User: The target is a DUF3168 domain-containing protein from Pseudomonadota.

Target sequence: MTYEKIREMIITRMLEFTGIDQKRIDYQNPGQRFEPPAEGIWCRLTIETARPVVRGLCQPQARVPGNIIIQCFDRAISQTPTVALIRLADAFTEHFQFWESGSLLCREAQLINVGAGASVGNPSGSGYTQANVQIYFIAG

Starting minibinder: SREPMKRIAEKQGDYFKGDPDKAKEQSEAVLEQYLKAMGGNVSPEDEAFYREAFQEVYDRVKRENQ

Computed backbone of the complex, before any changes:
């Protein structure tokens, strides 16, 4: 499976998600301009692939491990309850955890960088609270 | 394959079947994101097909709410 196909499949899966307005999702596509909304929760999708792992001694096949990372942001001064960020992160977990398509196999999701009043900084280092979901995958 | 985007169009219509304005807004956002994600690798013919598929779903949602 190619890196281009891995990306295409994951992006297509994210496009199926209905838990947040699609215009609030930063896909980080080359040449795409994204401006964080002035108000309300928004998200960033990052796809990380790792060095291929060879399996099988007689007929080796390269498998590509990786992570789907979804950062959910709200402004630190927002009056939106922190539970809204956590609920969105839970919805992303349900959407991606153990999702399989062809040779792309998602595994357990993990909630990271979560906390009431936690300030992780924004993508540029200020003003946001985050709830982040990481989903491990193997693509073969 | 045209199937993934056609399936997404149908899912958006089903999810927002009680709210035609939201169905339209989301359909436009989904299609825009897809075309940008593909980086120009979508033929004009495929793009026209996808626009028609989303329009057909929106027309159905609109009709069902009248």
């Amino acid at each position: 499976m190619t890196y281009e196909k891995i990306r295409e499949m994951i992006i297509t899966r994210m496009l199926e998600f209905t838990g947040i307005d699609q215009k609030r999702i930063d896909y980080q596509n080359p040449g795409q301009r994204f401006e964080p909304p002035a108000e309300g929760i928004w998200c960033r999708l990052t796809i990380e692939t790792a060095r291929p792992v060879v399996r099988g001694l007689c007929q080796p096949q390269a498998r590509v491990p990786g992570n789907i990372i979804i950062q959910c942001f709200d402004r630190a001064i927002s009056q939106t309850p922190t539970v809204a960020l956590i609920r969105l992160a839970d919805a992303f977990t349900e959407h991606f955890q153990f999702w399989e398509s062809g040779s792309l196999l998602c595994r357990e999701a993990q909630l990271i960088n979560v906390g009431a009043g936690a300030s992780v900084g924004n993508p540029s280092g200020s003003g946001y609270t985050q709830a982040n979901v990481q989903i491990y995958f193997i693509a073969g | 394959s045209r199937e993934p985007m056609k399936r997404i169009a149908e899912k958006q219509g089903d999810y927002f079947k009680g709210d035609p304005d939201k169905a339209k807004e989301q359909s436009e956002a989904v299609l825009e994101q897809y075309l940008k994600a593909m980086g120009g690798n979508v033929s004009p013919e495929d793009e026209a097909f996808y626009r028609e598929a989303f329009q057909e779903v929106y027309d159905r949602v609109k009709r069902e709410n009248q």

All structures and binding effects here, however plausible, are computed rather than measured.

Is K36H expected to increase the binder's affinity for the target?

Expert: No; essentially no change is expected. The binder's Lys36, on helix 2, rests against target Gln32. Histidine keeps that contact and adds target Asn29 without apparent benefit, so lysine stays.

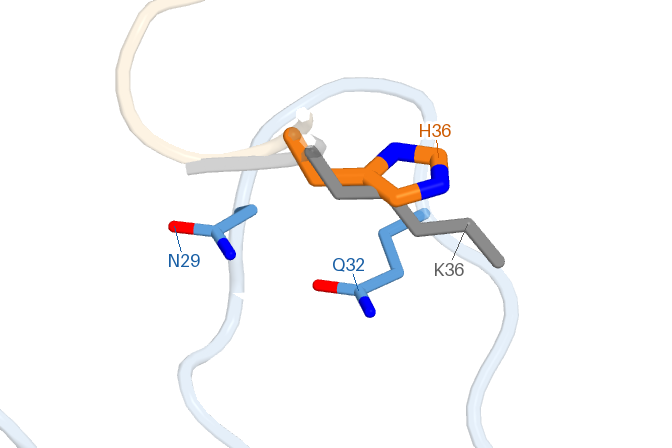
K36H beside target Asn29 and Gln32, with the old side chain gray, the new one orange and target residues blue. The close-ups each come from a single predicted structure, whose polar contacts are dashed; the text goes by what most predictions agree on, which may be fewer bonds.

User: Does V30Y improve binding, or is it a liability?

Expert: It's predicted to be a serious liability. The binder's Val30 fits against target Leu15 and Gln22. Tyrosine yields no reliable bound structure, perhaps because its ring is too large for that space. Valine stays.

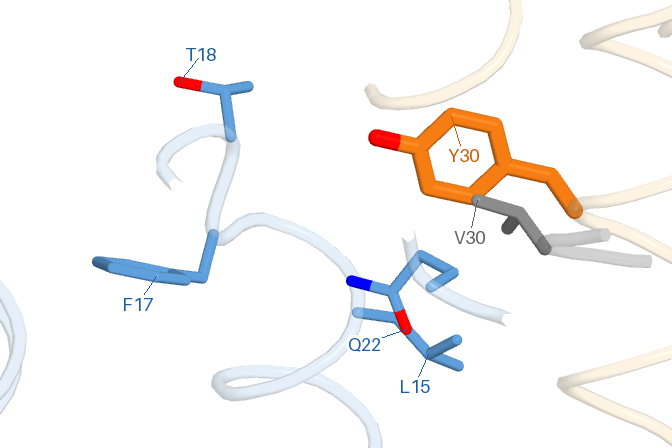
V30Y with target Leu15, Phe17, Thr18 and Gln22.

User: Classify E25S as affinity-enhancing, affinity-reducing or neutral.

Expert: Neutral, by prediction. The binder's Glu25 forms a salt bridge with target Lys23 but lies near the target's negatively charged Asp21. Serine only grazes Lys23, so losing both attraction and repulsion may even out. Glutamate remains.

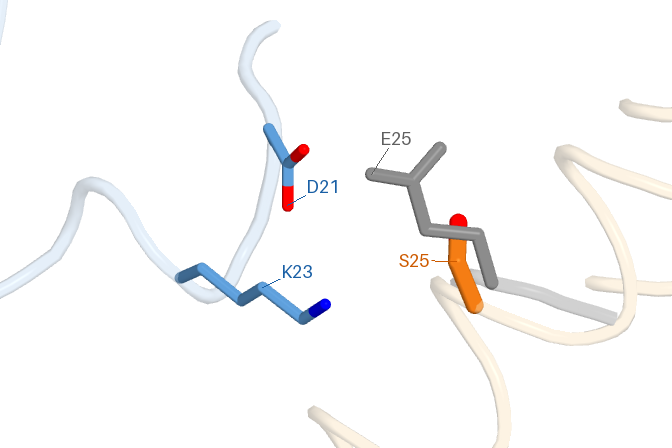
E25S with target Asp21 and Lys23.

User: Suppose Q26F were present. Would this become a poorer binder?

Expert: Yes, a poorer one is predicted. The binder's Gln26 hydrogen-bonds to target Asp21 and the backbone of target Gln22. Phenylalanine's side chain cannot make such bonds, though its placement is too uncertain to confirm that explanation. Glutamine stays.

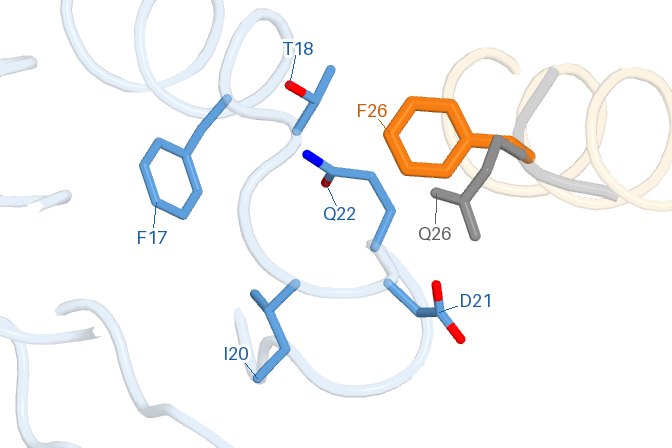
Q26F with target Thr18, Asp21 and Gln22.

User: How would you characterise the impact of Q33N on the bound state?

Expert: The modelled bound state is greatly stabilised. Both amides contact target Tyr27 and hydrogen-bond to Gln32 and the Gln22 backbone. Asparagine gives up target Leu15 and Ile25, but adds hydrogen bonds to the target's Gln22 side chain and, through its own backbone, Asn29. Binder Ala29 also meets target Gln22, suggesting that the shorter side chain lets helix 2 sit closer. Q33N is carried forward.

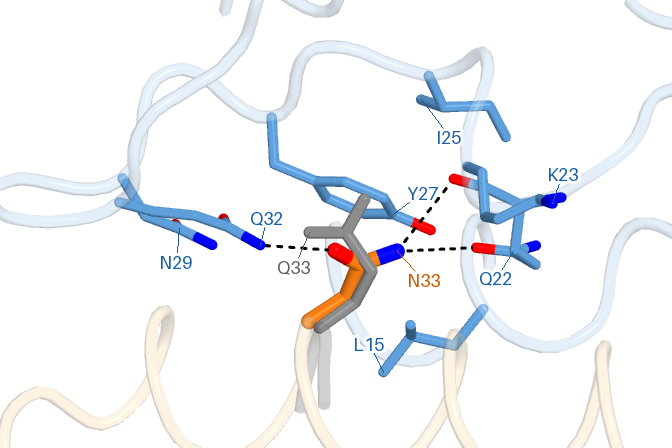
Q33N with target Leu15, Gln22, Ile25, Tyr27, Asn29 and Gln32.

User: Describe how the E32H design binds compared with the best design so far.

Expert: It is predicted to bind about equally well. Glutamate and histidine both merely brush target Gln32, so this helix 2 position seems peripheral. Glutamate stays.

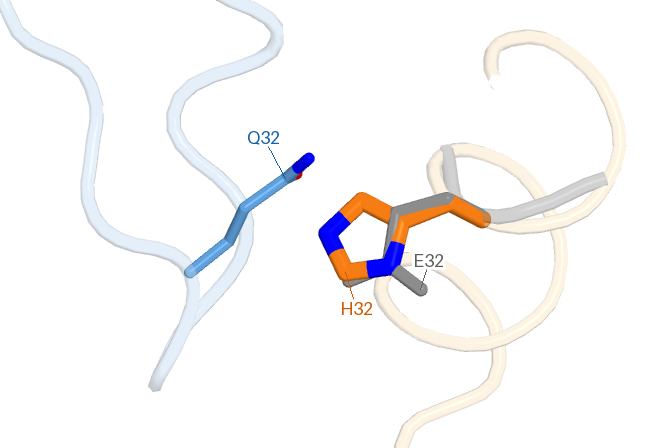
E32H with target Gln32.

User: Is A37K expected to increase affinity?

Expert: No; a large decrease is expected. The binder's Ala37 sits against target Ile11, and its backbone hydrogen-bonds to target Arg7. Lysine gives no dependable complex; it may crowd the site and bring positive charge too near that arginine. Alanine remains.

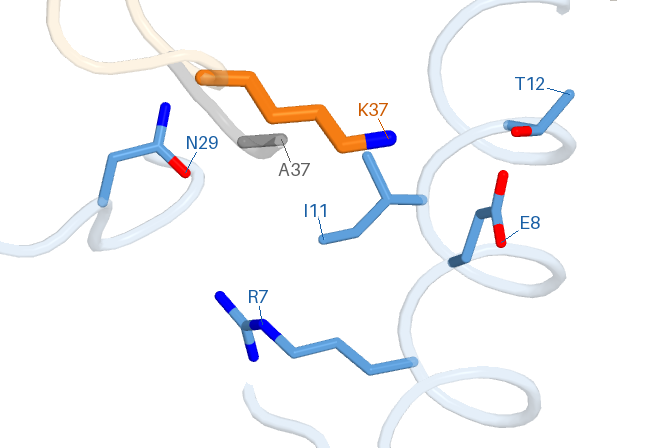
A37K with target Arg7, Glu8, Ile11 and Asn29.

User: With Asn33 in the binder, does K36H improve binding, or is it a liability?

Expert: Neither; it's again predicted to be neutral. Lysine now reaches target Asn29 and Gln32, as does histidine. Binder Ala29 gains contact with target Lys23, and binder Glu25 escapes its repulsion with target Asp21, without evident advantage. Lysine stays.

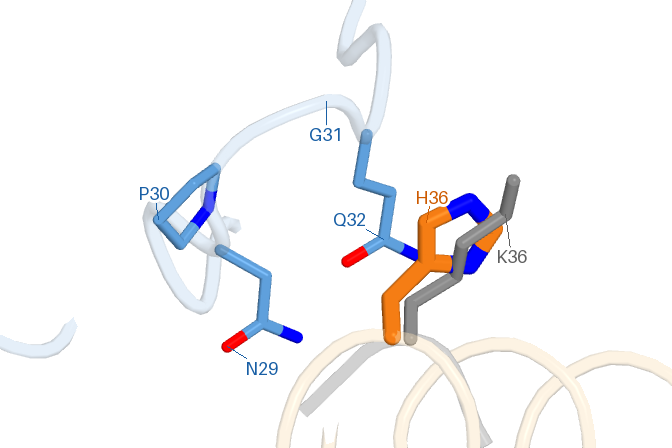
K36H with target Asn29, Pro30, Gly31 and Gln32.

User: Classify A37G as affinity-enhancing, affinity-reducing or neutral.

Expert: Neutral in the predictions. Glycine only skims target Arg7, Ile11 and Asn29. Possibly in compensation, binder Met38 takes up packing against Ile11, and binder Asn41 hydrogen-bonds to target Glu4. Alanine is retained.

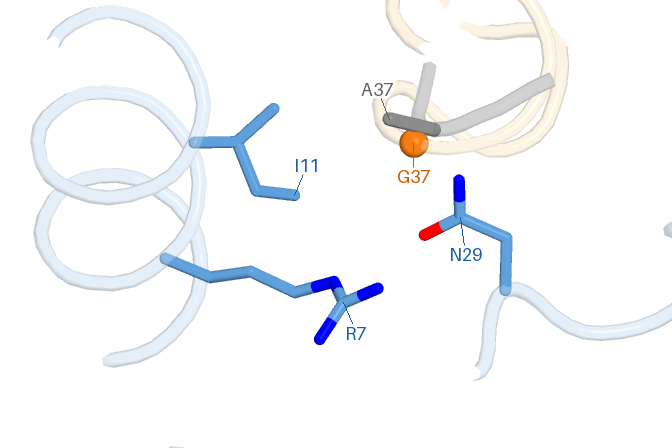
A37G with target Arg7, Ile11 and Asn29.

User: Suppose Y15A were present. Would this become a poorer binder?

Expert: No, a better one is predicted. Alanine on helix 1 touches target Thr18, as tyrosine does. Binder Gln12 gains hydrogen bonds to the backbone of target Leu15 and Phe17, and binder Ala29 meets target Lys23. Removing the ring plausibly lets the helix settle against the target. Y15A joins Q33N.

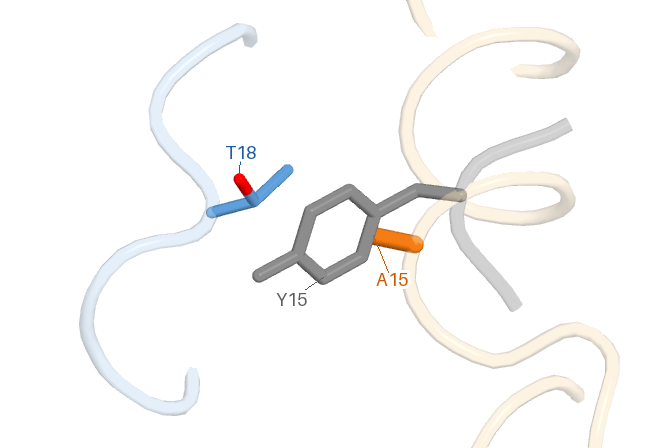
Y15A with target Thr18.

User: How would you characterise the impact of N33Q on the bound state?

Expert: The modelled bound state is destabilised. Glutamine regains target Leu15 and the Ile25 backbone and still bonds to Asn29 and Gln32, but loses the hydrogen bond to the target's Gln22 backbone. The shorter amide again appears to fit better, and it stays.

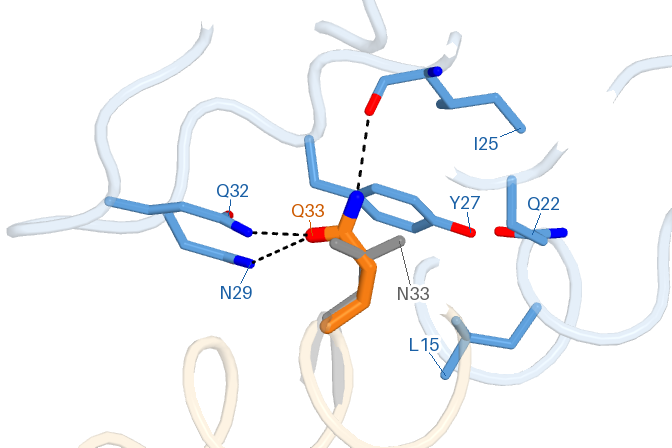
N33Q with target Leu15, Gln22, Ile25, Tyr27, Asn29 and Gln32.

User: Describe how the N41S design binds compared with the best design so far.

Expert: Its predicted binding is much the same. The binder's Asn41, in a loop, hardly reaches target Glu4, and serine makes no lasting contact. The backbone of binder Ala37 regains its bond to target Arg7, to little effect. Asparagine remains.

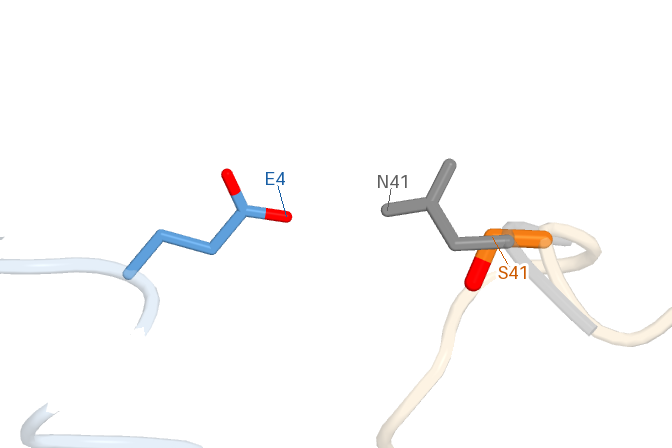
N41S with target Glu4.

User: Is Q26H expected to increase affinity?

Expert: No; a large decrease is expected. Histidine still lies against target Asp21 but loses glutamine's hydrogen bonds to it and to the Gln22 backbone. Binder Gln12 also loses its bonds to the target backbone. As with phenylalanine, a rigid ring seems a poor replacement for the flexible amide, which stays.

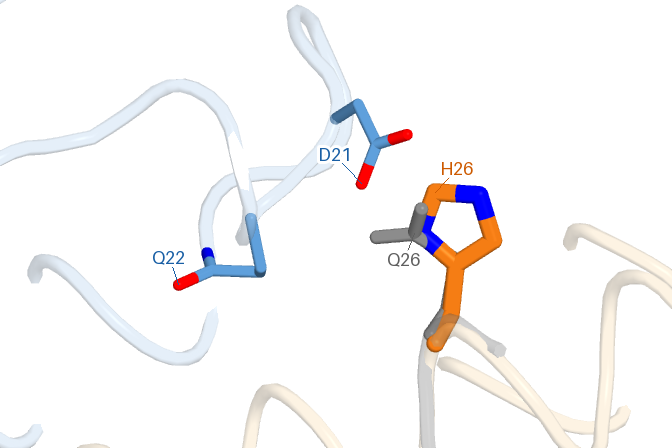
Q26H with target Asp21 and Gln22.

User: Does A37E improve binding, or is it a liability?

Expert: It's a predicted liability. Glutamate keeps target Ile11, adding a salt bridge to Arg7 and a hydrogen bond to Asn29, and binder Lys36 gains contacts too. However, binder Gln26 loses its bond to target Asp21, and binder Ala29 leaves target Gln22 and Lys23. A larger residue of either charge may displace helix 2, so alanine stays.

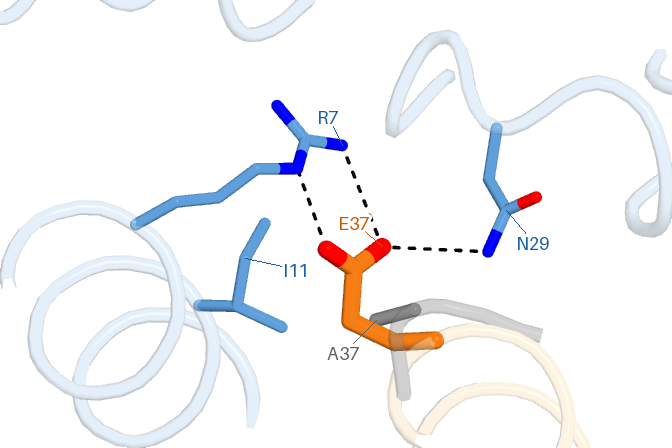
A37E with target Arg7, Ile11 and Asn29.

User: Classify E25K as affinity-enhancing, affinity-reducing or neutral.

Expert: Neutral, as computed. The salt bridge to target Lys23 disappears, lysine finds no stable partner, and binder Gln26 loses its bond to target Asp21. As with serine, the bridge looks dispensable. The substitution is not kept.

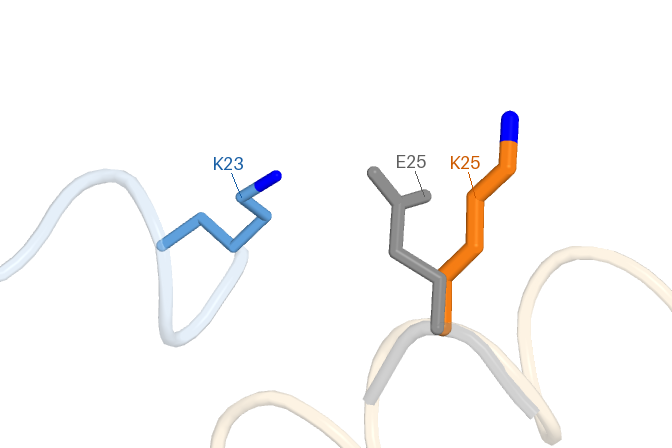
E25K with target Lys23.

User: Suppose I8V were present. Would this become a poorer binder?

Expert: No, a better one is expected. Valine preserves isoleucine's contacts with target Leu15 and Glu16, and binder Met5 now reaches Leu15 too, although binder Gln26 loses its bond to target Asp21. The smaller side chain may let helix 1 pack more snugly. I8V is carried forward.

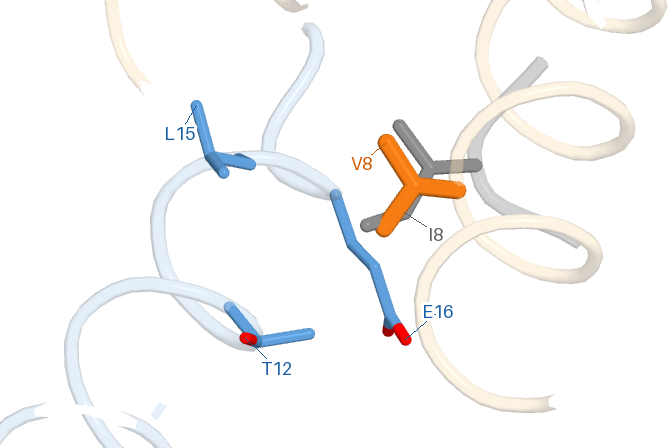
I8V with target Thr12, Leu15 and Glu16.

User: How would you characterise the impact of M5Y on the bound state?

Expert: The modelled bound state is destabilised. Tyrosine hydrogen-bonds to target Glu8 and touches Thr12 but gives up methionine's contact with target Leu15. That hydrophobic packing is probably worth more, and methionine stays.

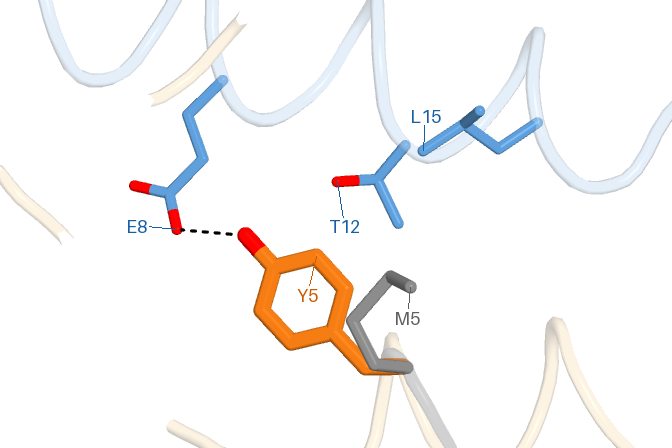
M5Y with target Glu8, Thr12 and Leu15.

User: Describe how the F16Y design binds compared with the best design so far.

Expert: It is predicted to bind about as well. The binder's Phe16 leans on target Thr18, whereas tyrosine only brushes Thr18 and Asp21. The added hydroxyl brings no apparent benefit, so phenylalanine stays.

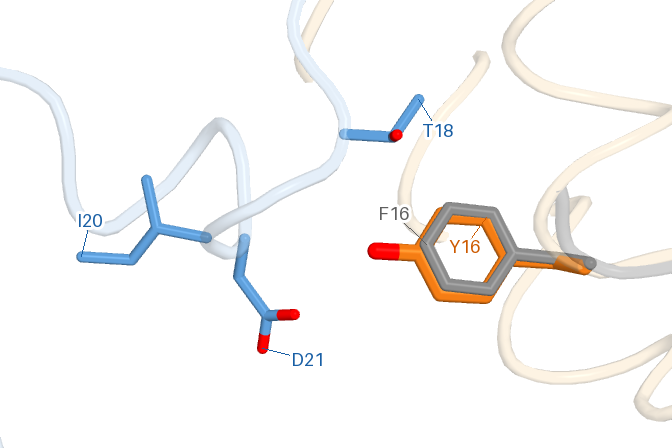
F16Y with target Thr18, Ile20 and Asp21.

User: Which design ranks highest overall, and what does this target want from a binder?

Expert: The I8V/Y15A/Q33N design ranks highest, far above the start, with a confidently predicted interface.

Its sequence: SREPMKRVAEKQGDAFKGDPDKAKEQSEAVLENYLKAMGGNVSPEDEAFYREAFQEVYDRVKRENQ

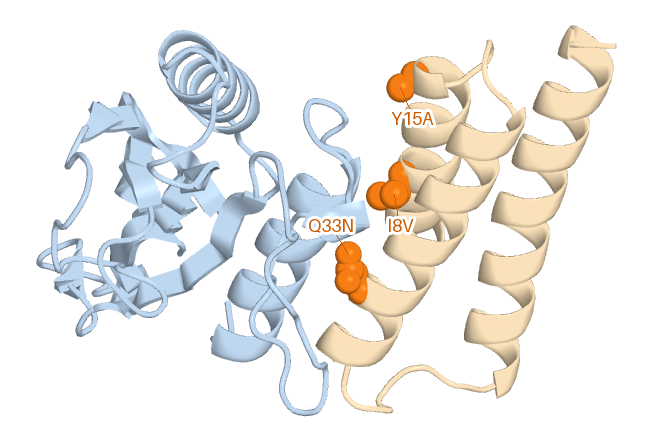
The whole complex, with the target pale blue, the binder pale orange and the I8V/Y15A/Q33N side chains as orange spheres.

The predictions favor hydrophobic packing around target Leu15, supplied by binder Met5, Val8, Val30 and Tyr34. They also favor amides that reach the target's backbone: binder Gln12 to Leu15 and Phe17, and binder Gln26 and Asn33 to Gln22, with Asn33 also engaging target Tyr27, Asn29 and Gln32.

Compact side chains suit several binder positions: valine at 8, alanine at 15, asparagine at 33, and alanine or glycine at 37. Binder Arg7, Lys22 and Glu25 form salt bridges with target Glu16, Asp21 and Lys23 respectively, though only the last is probed and it appears optional. Binder positions 16, 32, 36 and 41 also tolerate the substitutions tried.

The predictions advise against tyrosine at binder positions 5 and 30, aromatic rings at 26, and long charged side chains at 37, even one that gains a salt bridge.